User: The target is a bacterial MazG-like protein. Its site mixes greasy helical surface with charged groups and tryptophan-bearing loops. How does a 91-residue minibinder cover that without crowding it?

Target: MAKLDFIQLKERSKQIRKSYHQLEKQHHQTEWTVEEDALAFLTDAGLVGRNIMSQQERWPKTNSKKELEHKLGECVWWLTILADRTEIDIEEATDKFLNKTEQLF

Starting binder: GYTPRDARDVAEAAVALGFALDPDKAFGALRDYVRGRRTGDKEPLRRALPLVEEAIRELEEGIRENPRGSPVMRRMLRILRRFYRRLLELQ

A model of the two together, with the target as the first chain:
């Protein structure tokens, strides 16, 4: 099994989003706008924070480790989709951020 | 219609709702709010009220049961209470 890289991440993420669109079309719903995708990302980021509170024993909940793992992966997917829908190359954006930030140290 | 104030409030509320509520409920309430504001339909706004109330109750209980709870829970509660008041005004 090949290791995940940015090429696979971008390709697989777009295919998953297309599959959701086809399912939404079958149920006579409109495709989510990019703004609605961004709001979905923000709610998932909030849930990451909630599960972190549990992992740090500040606000316990059951199964928070499994849920955190799932939501971290989902957040990476959302960021990949948002980059695609705004015509930004997520690999290039990540590389630029890391290079710039490493120069501060 | 949907104002710049709505956009700012929705972005803050999204984080706070996701923090306090089941993800499907958080998504649904926010999508309903945005679409109701853009179309003028008040029924989605009405449907969002009990979900925001549920999120507020979850935070209040969490703070009460975890007195060392971080300022983060109190900040999220402040955001949701403001959003709830706005939602009531729009009924």
């Amino acid at each position: 099994m090949a290791k995940l890289d940015f090429i696979q991440l971008k390709e697989r993420s777009k295919q998953i989003r297309k599959s959701y669109h086809q399912l939404e079309k079958q149920h006579h719903q409109t495709e989510w706008t990019v703004e609605e995708d961004a709001l979905a990302f923000l709610t998932d980021a909030g849930l990451v924070g909630r599960n972190i509170m549990s992992q740090q024993e500040r606000w316990p909940k059951t199964n928070s480790k499994k849920e955190l793992e799932h939501k971290l992966g989902e957040c990476v997917w959302w960021l990949t989709i948002l980059a695609d829908r705004t015509e930004i190359d997520i690999e290039e954006a990540t590389d630029k951020f890391l290079n710039k930030t490493e120069q501060l140290f | 219609g949907y104002t710049p104030r709505d956009a700012r409030d929705v972005a803050e509320a999204a984080v706070a709702l996701g923090f306090a509520l089941d993800p499907d409920k958080a998504f649904g309430a926010l999508r309903d709010y945005v679409r109701g504001r853009r179309t003028g339909d008040k029924e989605p706004l009405r449907r969002a009220l009990p979900l925001v109330e549920e999120a507020i109750r979850e935070l209040e209980e969490g703070i009460r049961e975890n007195p060392r709870g971080s300022p983060v829970m109190r900040r999220m509660l402040r955001i949701l209470r403001r959003f709830y008041r706005r939602l009531l005004e729009l009924q």

Expert: We can follow mutations to the binder, each round building on and compared with the best design so far, the incumbent. Every structure and outcome here is a model's prediction rather than a laboratory measurement.

User: Gly18, in the binder's first helix, makes a backbone hydrogen bond with target Leu47. How does Gly18Val compare with the incumbent?

Expert: It is predicted to bind worse. Valine touches target Thr43, Gly46 and Leu47, but that hydrogen bond disappears, as do contacts from binder Val15 and Ala26, despite gains elsewhere. A side chain here probably disturbs the close approach of the helices.

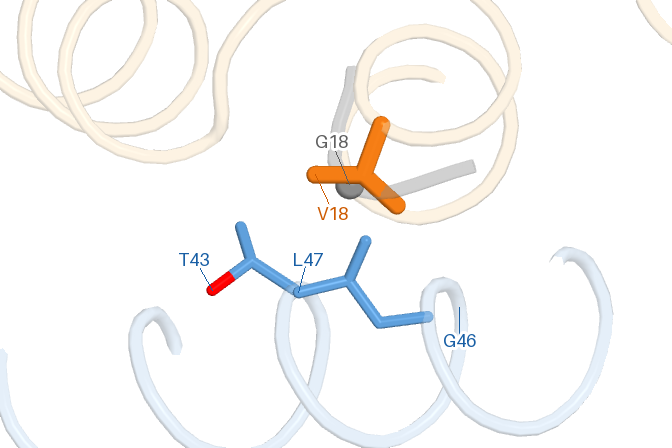
Gly18Val beside target Thr43, Gly46 and Leu47, with the old residue gray, the new orange and the target blue. Throughout, dashed lines are the polar contacts of just the one model drawn; the text counts only contacts that most of the models share.

User: What does the polar Gly18Asn do to engagement at that same spot?

Expert: Predicted engagement is far weaker, and no reliable bound arrangement emerges. Polarity apparently does not make up for added bulk.

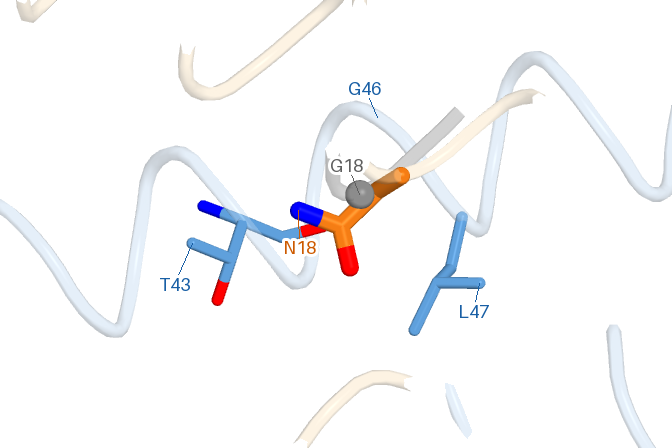
Gly18Asn with target Thr43, Gly46 and Leu47.

User: What happens if Gly18Tyr puts an aromatic ring there?

Expert: Modelled binding gets much weaker, again without a trustworthy placement. All three replacements suggest a shortage of room.

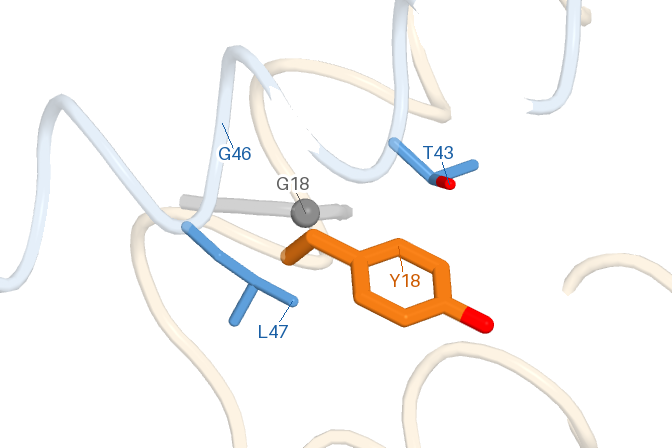
Gly18Tyr with target Thr43, Gly46 and Leu47.

User: Binder Phe19 lies across target Gly46, Gly49, Arg50, Met53 and Trp59, while binder Gly62 and Gly69 graze target Trp59 and Arg58, respectively. What is the outcome of Gly18His, Phe19Leu, Gly62Met and Gly69Asp together?

Expert: A large predicted reduction, with the docking uncertain. Filling position 18 is a plausible cause, but no mutation is isolated.

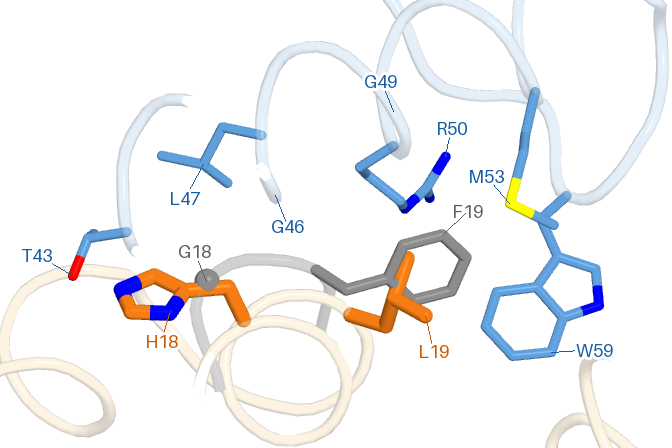
Phe19Leu and Gly18His near target Gly46, Leu47, Arg50 and Trp59.

User: Binder Pro23, Ala26 and Leu59 meet target Leu47, Thr43 and Trp59, respectively. Is the variant with Phe19Ile, Pro23Val, Ala26Asn and Leu59Trp a stronger binder?

Expert: No, it is predicted to be far weaker. Several packing residues change shape at once, and without a dependable complex the cause stays open.

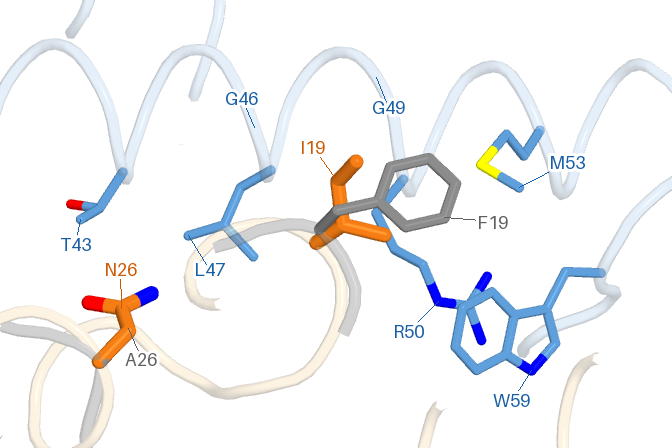
Phe19Ile and Ala26Asn near target Thr43, Gly46, Arg50 and Trp59.

User: Binder Val15 rests against target Leu42. How does Val15Trp compare?

Expert: It is expected to bind worse. Tryptophan only skims target Leu42, Ala45 and Gly46, and binder Phe19 loses target Gly46, although new contacts form elsewhere. The ring seems too large to settle where valine fits.

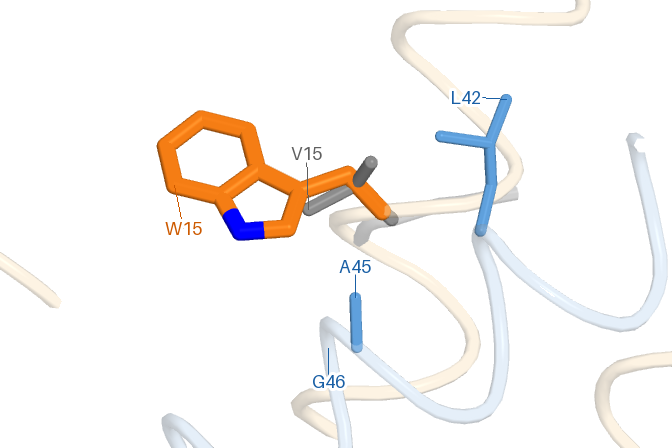
Val15Trp with target Leu42, Ala45 and Gly46.

User: Asn66, in a binder loop, touches target Trp59. What does Asn66Phe mean for engagement?

Expert: Probably stronger engagement, by the prediction, and this becomes the incumbent. Phenylalanine keeps target Trp59 and adds Pro60. Tryptophan and proline rings both offer nonpolar faces, which likely suit an aromatic partner better than an amide.

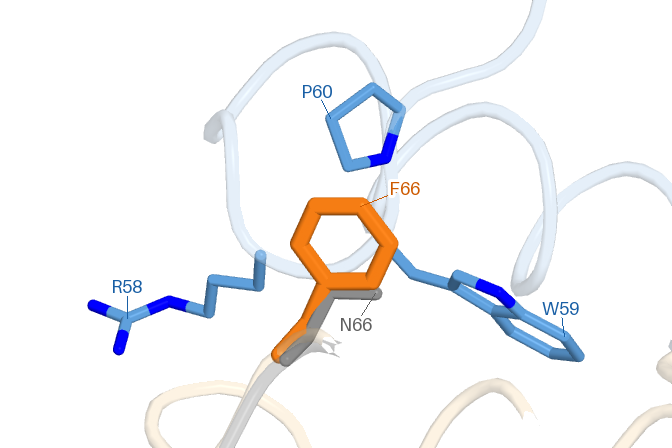
Asn66Phe with target Arg58, Trp59 and Pro60.

User: Binder Leu30 brushes target Thr43, and binder Val72 contacts target Met53. What happens if Leu30Phe and Val72Ile join Phe19Leu and Leu59Ile at the packing positions described earlier?

Expert: Predicted binding gets weaker. The isoleucines keep the old partners, and Phe30 reaches target Trp32, Leu39, Ala40 and Thr43. Leu19, however, loses target Gly49, Met53 and Trp59 while gaining a backbone hydrogen bond to Arg50. That lost coverage may outweigh the gains, though the mutations are not separated.

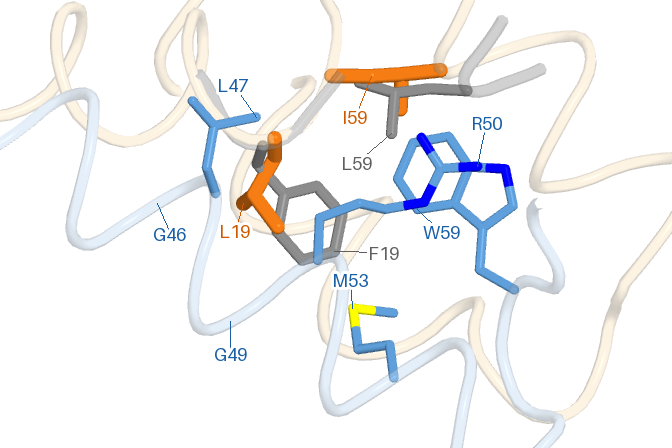
Phe19Leu and Leu59Ile near target Gly46, Arg50, Met53 and Trp59.

User: What is the outcome of Phe19Ser alone, replacing the ring that spans target Gly46 to Trp59?

Expert: A computed reduction. Serine hydrogen-bonds to the backbone of target Gly46, and a backbone hydrogen bond to Arg50 appears, but the broad packing is gone. Target glycines leave a flat patch that a ring can cover, and polar bonds seem a poor substitute.

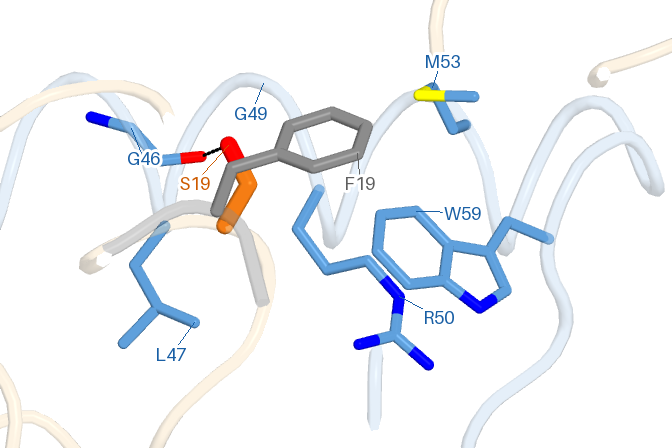
Phe19Ser with target Gly46, Gly49, Arg50, Met53 and Trp59.

User: Met73, in the binder's fourth helix, leans on target Trp59. Is Met73Tyr a stronger binder?

Expert: No, it is modelled as far weaker. Tyrosine touches target Met53 and Trp59 and hydrogen-bonds to the backbone of Arg58 and Trp59. Those contacts do not explain the drop; perhaps a rigid ring fits less comfortably than flexible methionine.

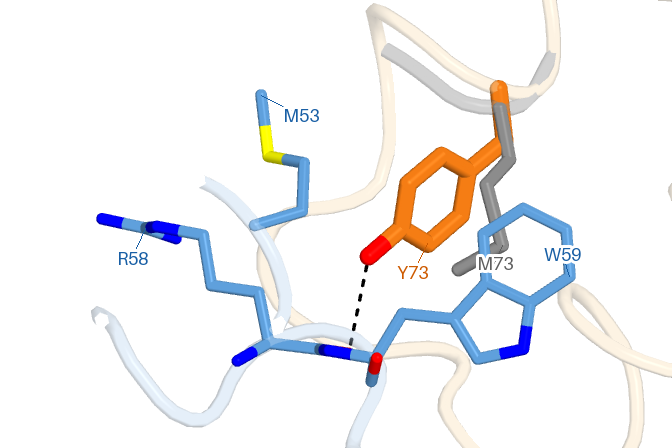
Met73Tyr with target Met53, Arg58 and Trp59.

User: Binder Ala14 and Pro23 contact target Leu42 and Leu47, respectively. Binder Gly18 now just grazes target Thr43, Gly46 and Leu47, and binder Val34 grazes target Leu39. How do Ala14Phe, Gly18Arg, Pro23Ala and Val34Ile together compare?

Expert: They are predicted to bind far worse, with no convincing docked structure. Crowding at position 18 would fit earlier rounds, but the other mutations may contribute.

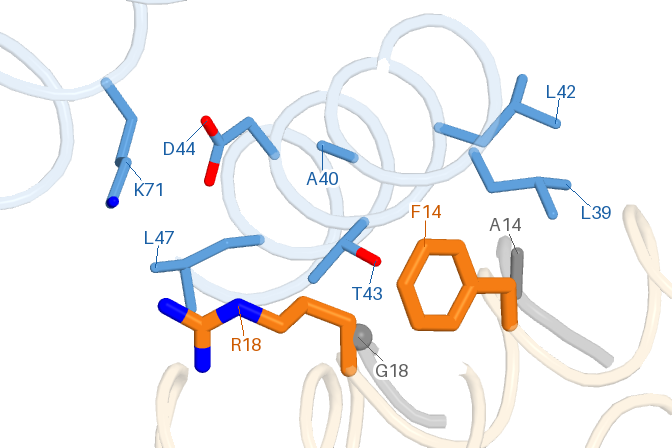
Gly18Arg and Ala14Phe near target Leu39, Leu42, Thr43 and Leu47.

User: Binder Ala11 sits just within reach of target Leu42. What does Ala11Val do to engagement?

Expert: Probably no change in predicted engagement, so the incumbent stays. Valine meets target Leu42 more fully, but this extra contact apparently adds little.

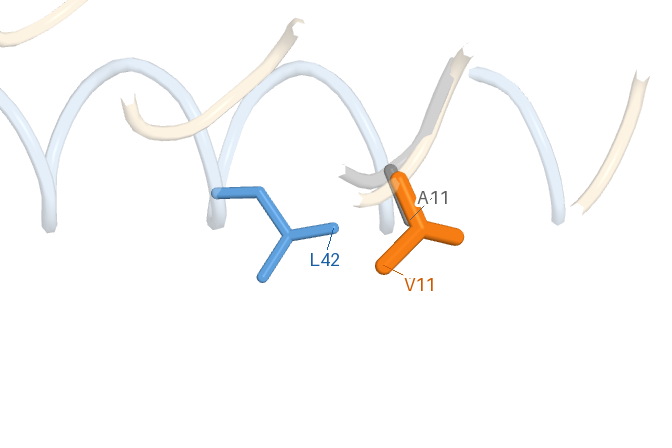
Ala11Val with target Leu42.

User: Binder Arg31 hydrogen-bonds to target Gln29, touches Trp32 and forms a salt bridge with Glu36. Binder Val10 contacts target Leu39, while binder Gly62 lightly and Met73 more fully touch target Trp59. What happens with Val10Tyr, Arg31Trp, Gly62Ile and Met73Val?

Expert: Expected binding gets much weaker, and the binder's placement is unreliable. Removing the charge pair could matter, but so could the other size changes.

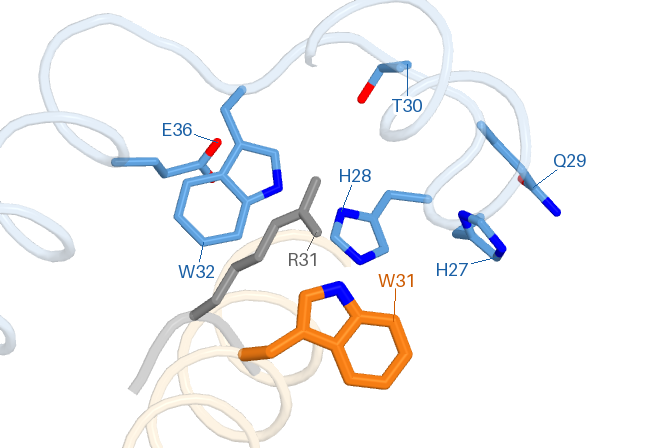
Arg31Trp near target Gln29, Trp32 and Glu36.

User: Gly28, in the binder's second helix, has no lasting target contact. What is the outcome of Gly28Phe?

Expert: A predicted improvement, giving a new incumbent. The ring meets target Trp32. Binder Pro23 gains packing and a backbone hydrogen bond with target Thr43, and binder Leu30 reaches target Leu39, while binder Val10 and Ala14 lose their contacts. Aromatic pairing likely helps, and replacing glycine may also steady the helix.

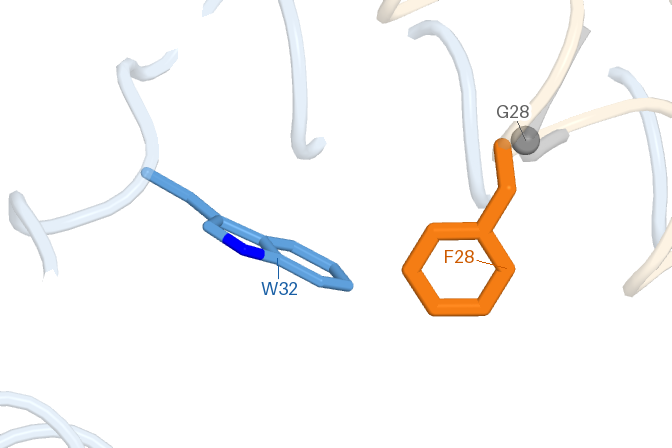
Gly28Phe with target Trp32.

User: Binder Met73 still contacts target Trp59. Is Met73Phe a stronger binder?

Expert: No, the prediction is weaker. Phenylalanine touches target Met53 and Trp59, but binder Pro23 loses its hydrogen bond to target Thr43. Since tyrosine also loses here, ring shape is a likelier problem than the hydroxyl alone.

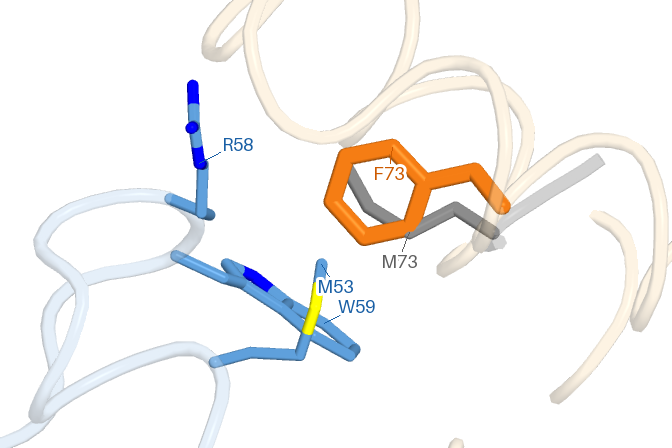
Met73Phe with target Met53, Arg58 and Trp59.

User: Binder Phe27 covers target Trp32, Glu36, Leu39 and Ala40, and binder Glu58 skims target Trp59. Binder Phe19 and Phe66 keep their earlier partners. How do Phe19His, Phe27Leu, Glu58Gln and Phe66Trp together compare?

Expert: They are computed to bind far worse. His19 loses target Met53 and Trp59, Leu27 loses target Glu36, and binder Pro23 leaves target Thr43. Gln58 and Trp66 keep the old contacts. Reduced coverage at 19 and 27 is a reasonable suspect, though unproven.

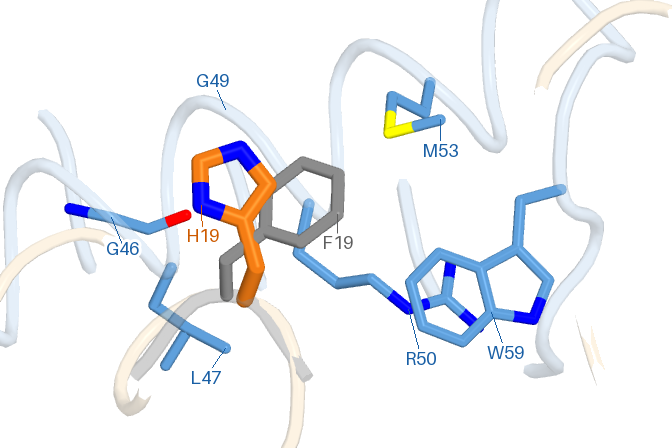
Phe19His with target Gly46, Gly49, Arg50, Met53 and Trp59.

User: Binder Phe27 and Phe28 both meet target Trp32, while binder Glu58 lightly and Leu59 more fully touch target Trp59. What do Phe27Tyr, Phe28Leu, Glu58Gln and Leu59Tyr do to engagement?

Expert: Predicted engagement is far weaker. Tyr27 keeps only target Trp32 and Ala40, Leu28 finds no stable partner, and the Pro23 and Leu30 contacts that arrived with binder Phe28 vanish. Positions 58 and 59 keep their partner. The second helix seems to lose its seating, but no single mutation can be blamed.

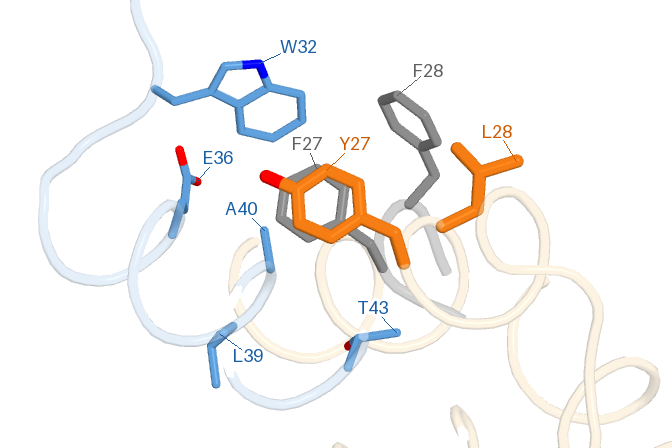
Phe27Tyr and Phe28Leu with target Trp32, Glu36, Leu39 and Ala40.

User: Binder Gly1 and Lys42 make no steady contact, binder Glu58 skims target Trp59, and binder Phe66 contacts target Trp59 and Pro60. What happens with Gly1Ser, Lys42Glu, Glu58Phe and Phe66Tyr?

Expert: Modelled binding improves, and all four enter the incumbent. Phe58 now lies against target Trp59, Tyr66 retains target Trp59 and Pro60, and Ser1 and Glu42 stay clear of the interface. More nonpolar cover for the tryptophan is a plausible reason, but the credit belongs to the set.

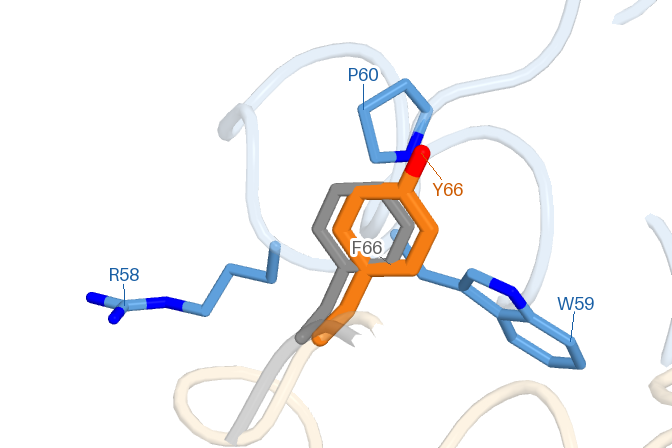
Phe66Tyr with target Arg58, Trp59 and Pro60.

User: Which design is best overall?

Expert: That one, carrying Gly1Ser, Gly28Phe, Lys42Glu, Glu58Phe and Asn66Tyr relative to the start. It is predicted to bind far better than the starting binder, with a confidently modelled interface.

Final binder: SYTPRDARDVAEAAVALGFALDPDKAFFALRDYVRGRRTGDEEPLRRALPLVEEAIRFLEEGIREYPRGSPVMRRMLRILRRFYRRLLELQ

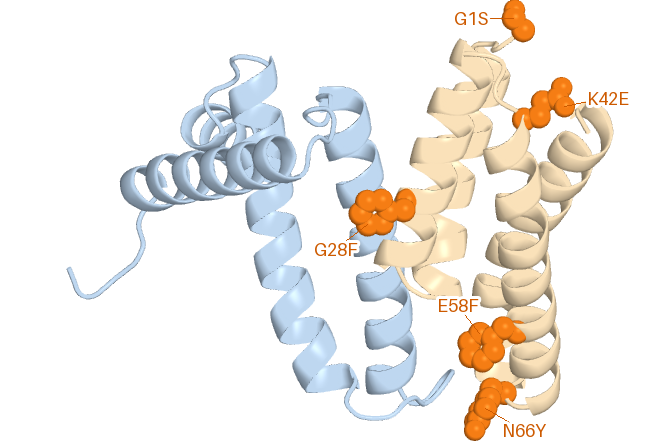
The whole final complex, with the target pale blue, the binder pale orange and side chains that differ from the start as orange spheres.

User: So what does this target want from a binder?

Expert: The predictions favor nonpolar cover for both target tryptophans, with a close helical fit between them. Binder Phe27 and Phe28 meet target Trp32, while binder Phe58, Leu59, Tyr66 and Met73 surround target Trp59. Single mutations support phenylalanine at 28 and 66; Phe58 and Tyr66 have support only as part of a set.

In the middle, they favor glycine at binder position 18 and phenylalanine at 19, spread from target Gly46 to Trp59. Smaller nonpolar residues complete the surface: binder Val15 on target Leu42, Pro23 and Ala26 on target Thr43, Leu30 on target Leu39, and Val72 on target Met53. At the acidic edge, binder Arg35 and Arg38 pair with target Glu36 and Glu35, though neither is tested by mutation.

The predictions argue against side chains at binder position 18, smaller or more polar residues at 19, tryptophan at 15 and aromatic rings at 73. Added rings fare best where there appears to be room beside a target tryptophan, and extra contacts alone do not ensure better predicted binding.